# A nanobody against a DUF3349 protein from Parazoarcus communis

The target is a DUF3349 domain-containing protein from Parazoarcus communis, possibly a single domain of it: MQMGVEPYTAEPARAVSALLHLLSRFPARQSPAIAQAIVAHLRLVGDDPQIAGCIRESAADLVAEWEAYAVLSELEASGNSTRCC

The starting binder is a 120-residue nanobody (VHH): QVQLQESGGGLVQPGGSLRLSCAASGSFSRILAMGWYRQDPGKGRELVALILSVGITNYAGSVKGRFTISRDNAKNTVYLEMSSLKPEDTAVYYCNALIKIAPFEHENFWGQGTQVTVSS

Residues are numbered sequentially along each chain, not by an antibody scheme. All structures and binding effects described here are computed, not measured.

The site is mostly helical. The target's acidic Glu57, Asp61 and Glu65 lead into a hydrophobic stretch of Trp66, Ala68, Tyr69 and Leu72. The binder's CDR1 and CDR3 face the acidic part, and CDR2 covers the aromatic rings. Each variant is compared with the parent sequence, the best design up to that point.

## 1. I56L and F104L

Together, I56L and F104L are predicted to be neutral, and the parent sequence stays. In CDR2, Leu56 still rests on the target's Trp66 and Tyr69 and also reaches Phe26. In CDR3, Leu104 keeps target Glu57 but lacks the ring's contacts with Arg56 and Ala60. A gain may be offsetting a loss.

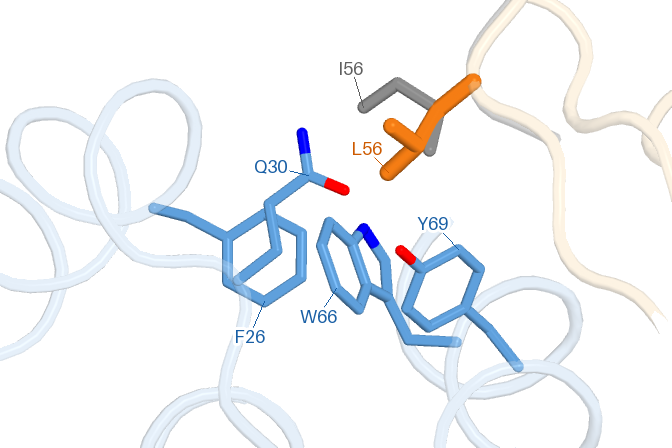
I56L beside target Phe26, Trp66 and Tyr69, with the old side chain gray, the new one orange and target residues blue. These views use one predicted model apiece and draw its polar contacts as dashes; the text counts only contacts that most of the models share.

## 2. L32W, P103Q and F104N

Combining L32W, P103Q and F104N is predicted to weaken binding greatly. The variant has no reliable docked structure and is dropped. In the parent sequence, Leu32 fits against target Asp61 and Glu65, while Pro103 and Phe104 cover Glu57. Crowding by tryptophan or lost nonpolar cover in CDR3 could be responsible.

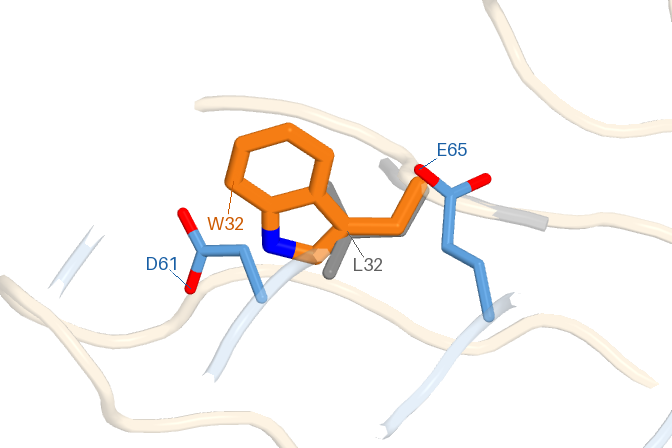
L32W near target Asp61 and Glu65, with the variant laid onto the earlier pose.

## 3. L32Y and L98V

With L32Y and L98V, predicted affinity decreases sharply, so neither is kept. Again the binding mode is uncertain. The original leucines flank target Glu65, with CDR3's Leu98 also touching Ala64. Enlarging one and shortening the other may spoil their fit to the helix.

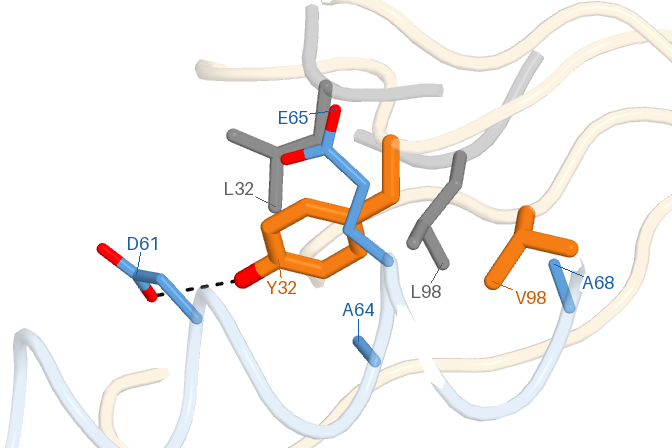
L32Y and L98V with target Asp61, Ala64, Glu65 and Ala68.

## 4. T57S, Y59R and F104A

Predicted binding is reduced by T57S, Y59R and F104A, and the variant is set aside. The CDR2 positions 57 and 59 only graze the target, before and after. Ala104 gives up nearly all of phenylalanine's packing on target Arg56, Glu57 and Ala60. Binder Asn58 also loses its hydrogen bonds, and new backbone bonds to the target's tail apparently fail to compensate.

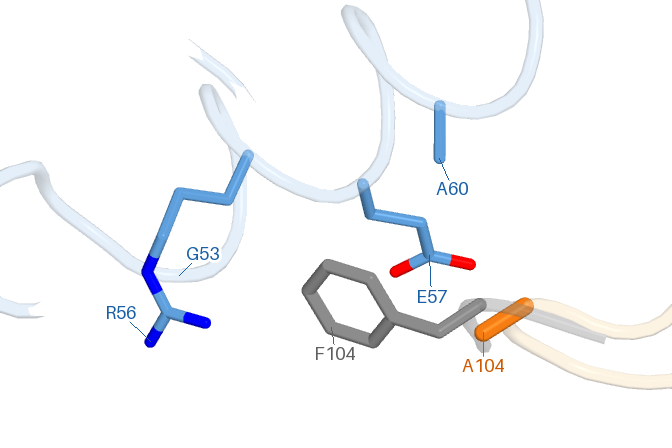
F104A opposite target Arg56, Glu57 and Ala60.

## 5. L50Y, L98V and K100T

The set L50Y, L98V and K100T is predicted to be strongly deleterious and is discarded. Tyr50 in CDR2 keeps target Ala68 but loses Tyr69, and Val98 no longer reaches Glu65. In CDR3, Thr100 offers a hydrogen bond to target Asp61 where lysine formed salt bridges with both Glu57 and Asp61. Removing a positive charge from this acidic patch is plausibly part of the cost.

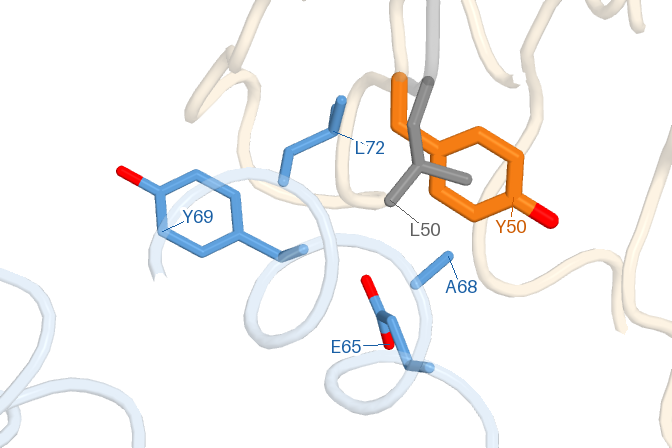
L50Y with target Glu65, Ala68, Tyr69 and Leu72.

## 6. R30K, S53N and T57I

R30K, S53N and T57I are together predicted to weaken binding, leaving the parent sequence in place. Lys30 in CDR1 retains the charge but not arginine's salt bridge to target Asp61. Asn53 in CDR2 keeps the backbone hydrogen bond to target Glu65 but loses the one from serine's hydroxyl, and Ile57 remains peripheral. Even conservative edits can evidently miss the geometry that polar contacts require.

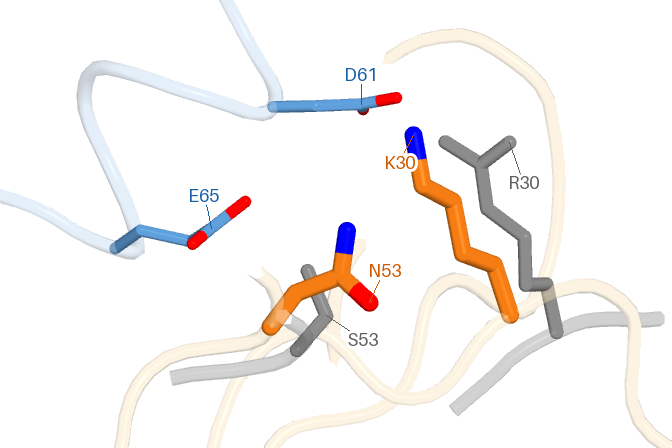
S53N and R30K near target Asp61 and Glu65.

## 7. L32F, N58G and E105R

Predicted affinity decreases with L32F, N58G and E105R, which are not adopted. Asn58 in CDR2 lies on target Tyr69 and Leu72 and hydrogen-bonds to Ser73 and the Tyr69 backbone; glycine gives all this up. Phe32 adds contact with target Ala64, but the binder shifts, and its Ala33 leaves Glu65. Position 105 in CDR3 makes no lasting contact with either side chain.

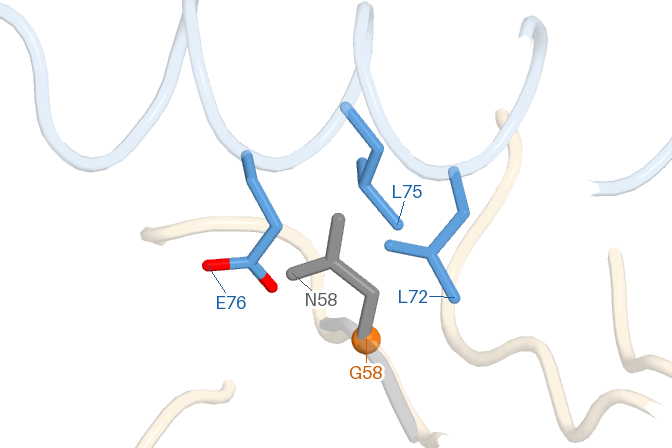
N58G near target Leu72, Leu75 and Glu76, with the old binder laid onto the new pose.

## 8. L50D and L52V

For L50D with L52V, predicted binding is greatly reduced, and the parent sequence stands. The binder moves: Asp50 leaves target Ala68 and Tyr69 for Leu72, and Val52 keeps Glu65 but loses Trp66. A carboxylate against nonpolar surface is probably costly, and valine may be too short to cover the tryptophan.

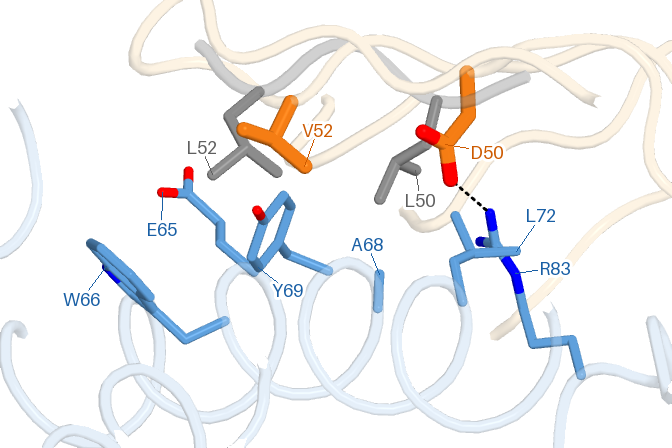
L50D and L52V with target Glu65, Trp66, Ala68, Tyr69 and Leu72.

## 9. L50G and L52I

L50G and L52I leave predicted binding essentially unchanged and are not carried forward. Gly50 only brushes target Tyr69, but the binder resettles so that its Ala33, Gly35 and Tyr37 engage that residue. Ile52 preserves contact with target Glu65 and Trp66 and adds Val71. Leu50 thus seems dispensable when other groups can take over.

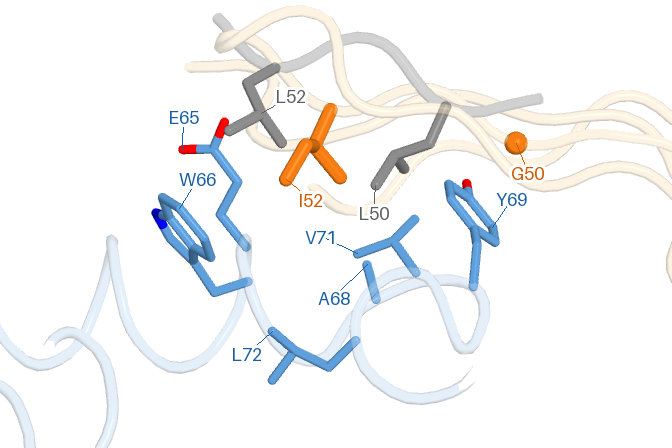
L52I and L50G with target Glu65, Trp66, Tyr69 and Val71.

## 10. T57V, L98H and P103R

A large decrease in predicted affinity accompanies T57V, L98H and P103R, so the variant is dropped. Arg103 gains a salt bridge to target Glu57, and Val57 stays marginal. However, His98 retains only target Ala64, and binder Leu32 and Ala33 also lose Glu65. The new ion pair apparently cannot offset disruption at the center of the site.

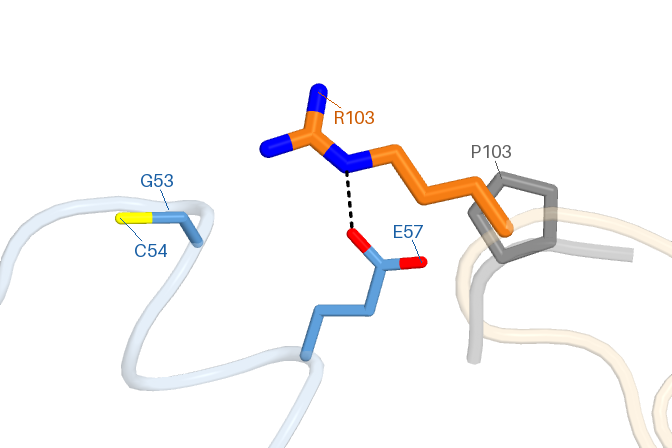
P103R beside target Glu57.

## 11. A33Y and V54S

A33Y with V54S is predicted to strengthen binding, and this variant becomes the parent sequence. In CDR1, Ala33 touched only target Glu65. Tyr33 loses the backbone hydrogen bond there but spreads across Ala64, Glu65 and Ala68, where the small alanines leave room for a ring. Position 54 in CDR2 has no stable contact in either form, so tyrosine is the likelier contributor.

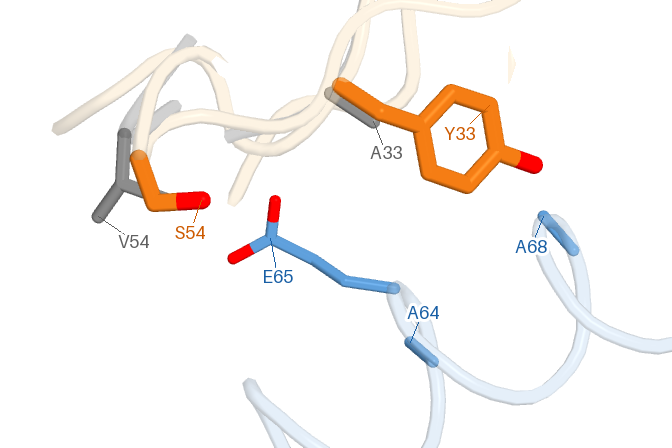
A33Y and V54S with target Ala64, Glu65 and Ala68.

## 12. N58M and E105R

The pair N58M and E105R is predicted to be beneficial and is carried forward. Met58 trades asparagine's hydrogen bonds for packing along target Tyr69, Leu72 and Ser73, a surface suited to a flexible nonpolar chain. Binder Tyr33 regains the backbone bond to target Glu65. Arg105 makes no lasting contact, though its charge may complement the acidic helix from a distance.

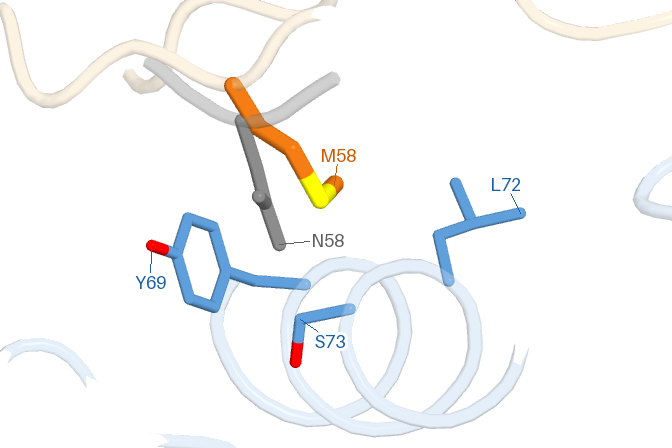
N58M against target Tyr69, Leu72 and Ser73.

## 13. Y33R and L52R

Y33R and L52R are predicted to be highly deleterious, and neither is retained. Arg33 replaces the ring's packing on target Glu65 and Ala68 with a hydrogen bond to the Ala64 backbone. Arg52 forms a salt bridge with target Glu65 while still lying on Trp66 and Tyr69. Partly burying these charges may cost more than their new bonds return.

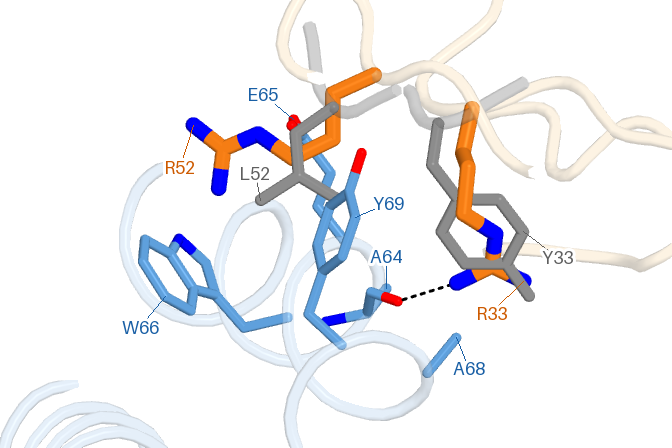
L52R and Y33R with target Ala64, Glu65, Trp66, Ala68 and Tyr69.

## 14. Y33P, L52N and I56F

With Y33P, L52N and I56F, predicted binding is much reduced, so the parent sequence remains. Pro33 cannot donate a backbone hydrogen bond to target Glu65 and misses Ala68. Asn52 makes only glancing contacts, and Phe56 gains target Gln30 but leaves Trp66. Neither position now covers that tryptophan, a likely source of the loss.

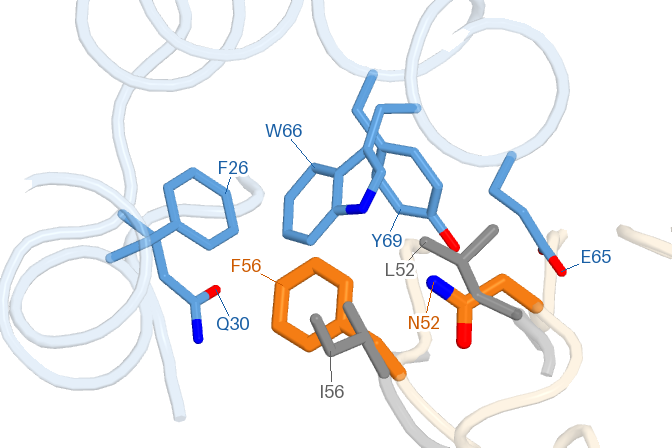
I56F and L52N with target Phe26, Gln30, Glu65, Trp66 and Tyr69.

## 15. L32F and M58G

L32F plus M58G is predicted to weaken binding severely and is discarded. Gly58 abandons methionine's packing on target Tyr69, Leu72 and Ser73. The binder shifts, with Phe32 exchanging target Glu65 for Ala64 and Tyr33 also losing Glu65. This echoes variant 7, which likewise pairs Phe32 with Gly58, so their effects remain entangled.

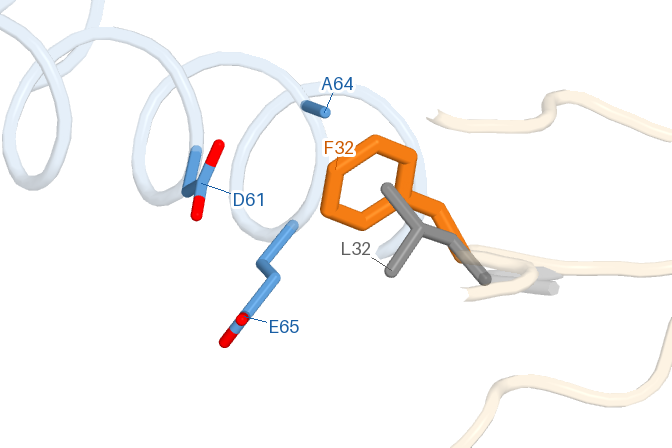
L32F near target Asp61, Ala64 and Glu65, with the old binder laid onto the new pose.

## 16. T57A, P103K and N108S

Predicted affinity increases with T57A, P103K and N108S, and all three are kept. Ala57 stays at the margin, Lys103 lies against target Glu57 as proline did, and position 108 in CDR3 remains without steady contact. Binder Met58 extends to target Glu76, while Tyr33 loses Glu65. These contacts do not clearly explain the gain, though added positive charge may help.

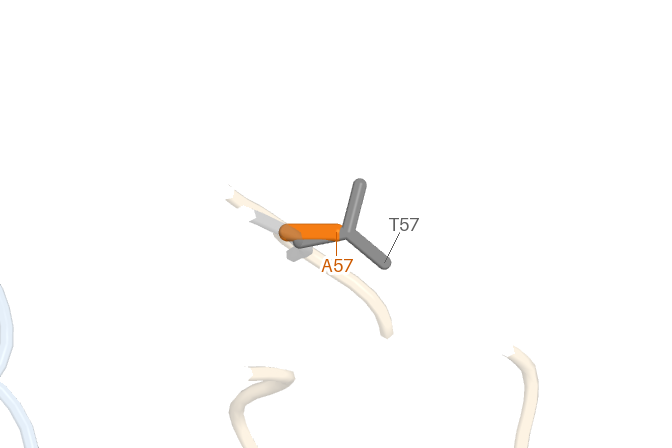
T57A, with no target residue close enough to be drawn.

## The resulting design

Variant 16 is the best design overall, with a confidently modelled interface and much stronger predicted binding than the start. It carries A33Y, V54S, T57A, N58M, P103K, E105R and N108S: QVQLQESGGGLVQPGGSLRLSCAASGSFSRILYMGWYRQDPGKGRELVALILSSGIAMYAGSVKGRFTISRDNAKNTVYLEMSSLKPEDTAVYYCNALIKIAKFRHESFWGQGTQVTVSS

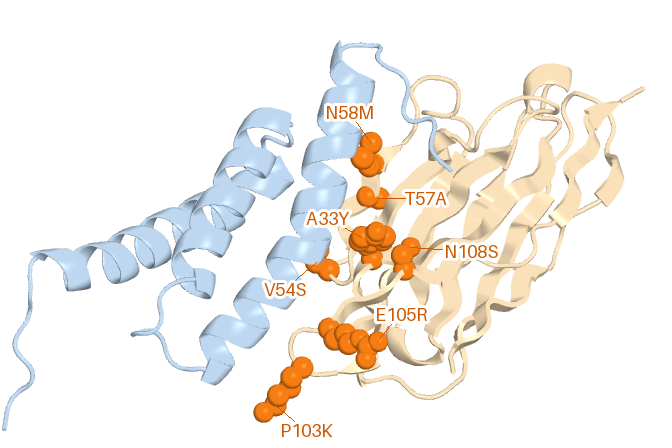
The final complex, target pale blue and binder pale orange, with side chains that differ from the start as orange spheres.

## What this target wants

At the target's acidic Glu57 and Asp61, the predictions favor binder Arg30 and Lys100 as salt-bridge partners, with His106 hydrogen-bonding and a sizable nonpolar residue at 104. Around target Glu65, they favor leucine at binder positions 32 and 98 and the hydroxyl of Ser53, with Tyr33 nearby on Ala68.

The target's Trp66, Tyr69 and Leu72 are best covered by nonpolar side chains: leucine or isoleucine at binder positions 52 and 56, and methionine at 58. In the final model, framework residues including Arg45, Leu47 and Trp110 also hold the target's tail, though no edit tests them.

The predictions disfavor aromatics at binder position 32, replacement of Leu98, aspartate or tyrosine at 50, short or charged residues at 52, arginine or proline at 33, and glycine at 58. Because every variant combines edits, these preferences are inferences. Overall, the models favor positive charge beside the acidic patch, but not at the expense of close nonpolar packing along the helix.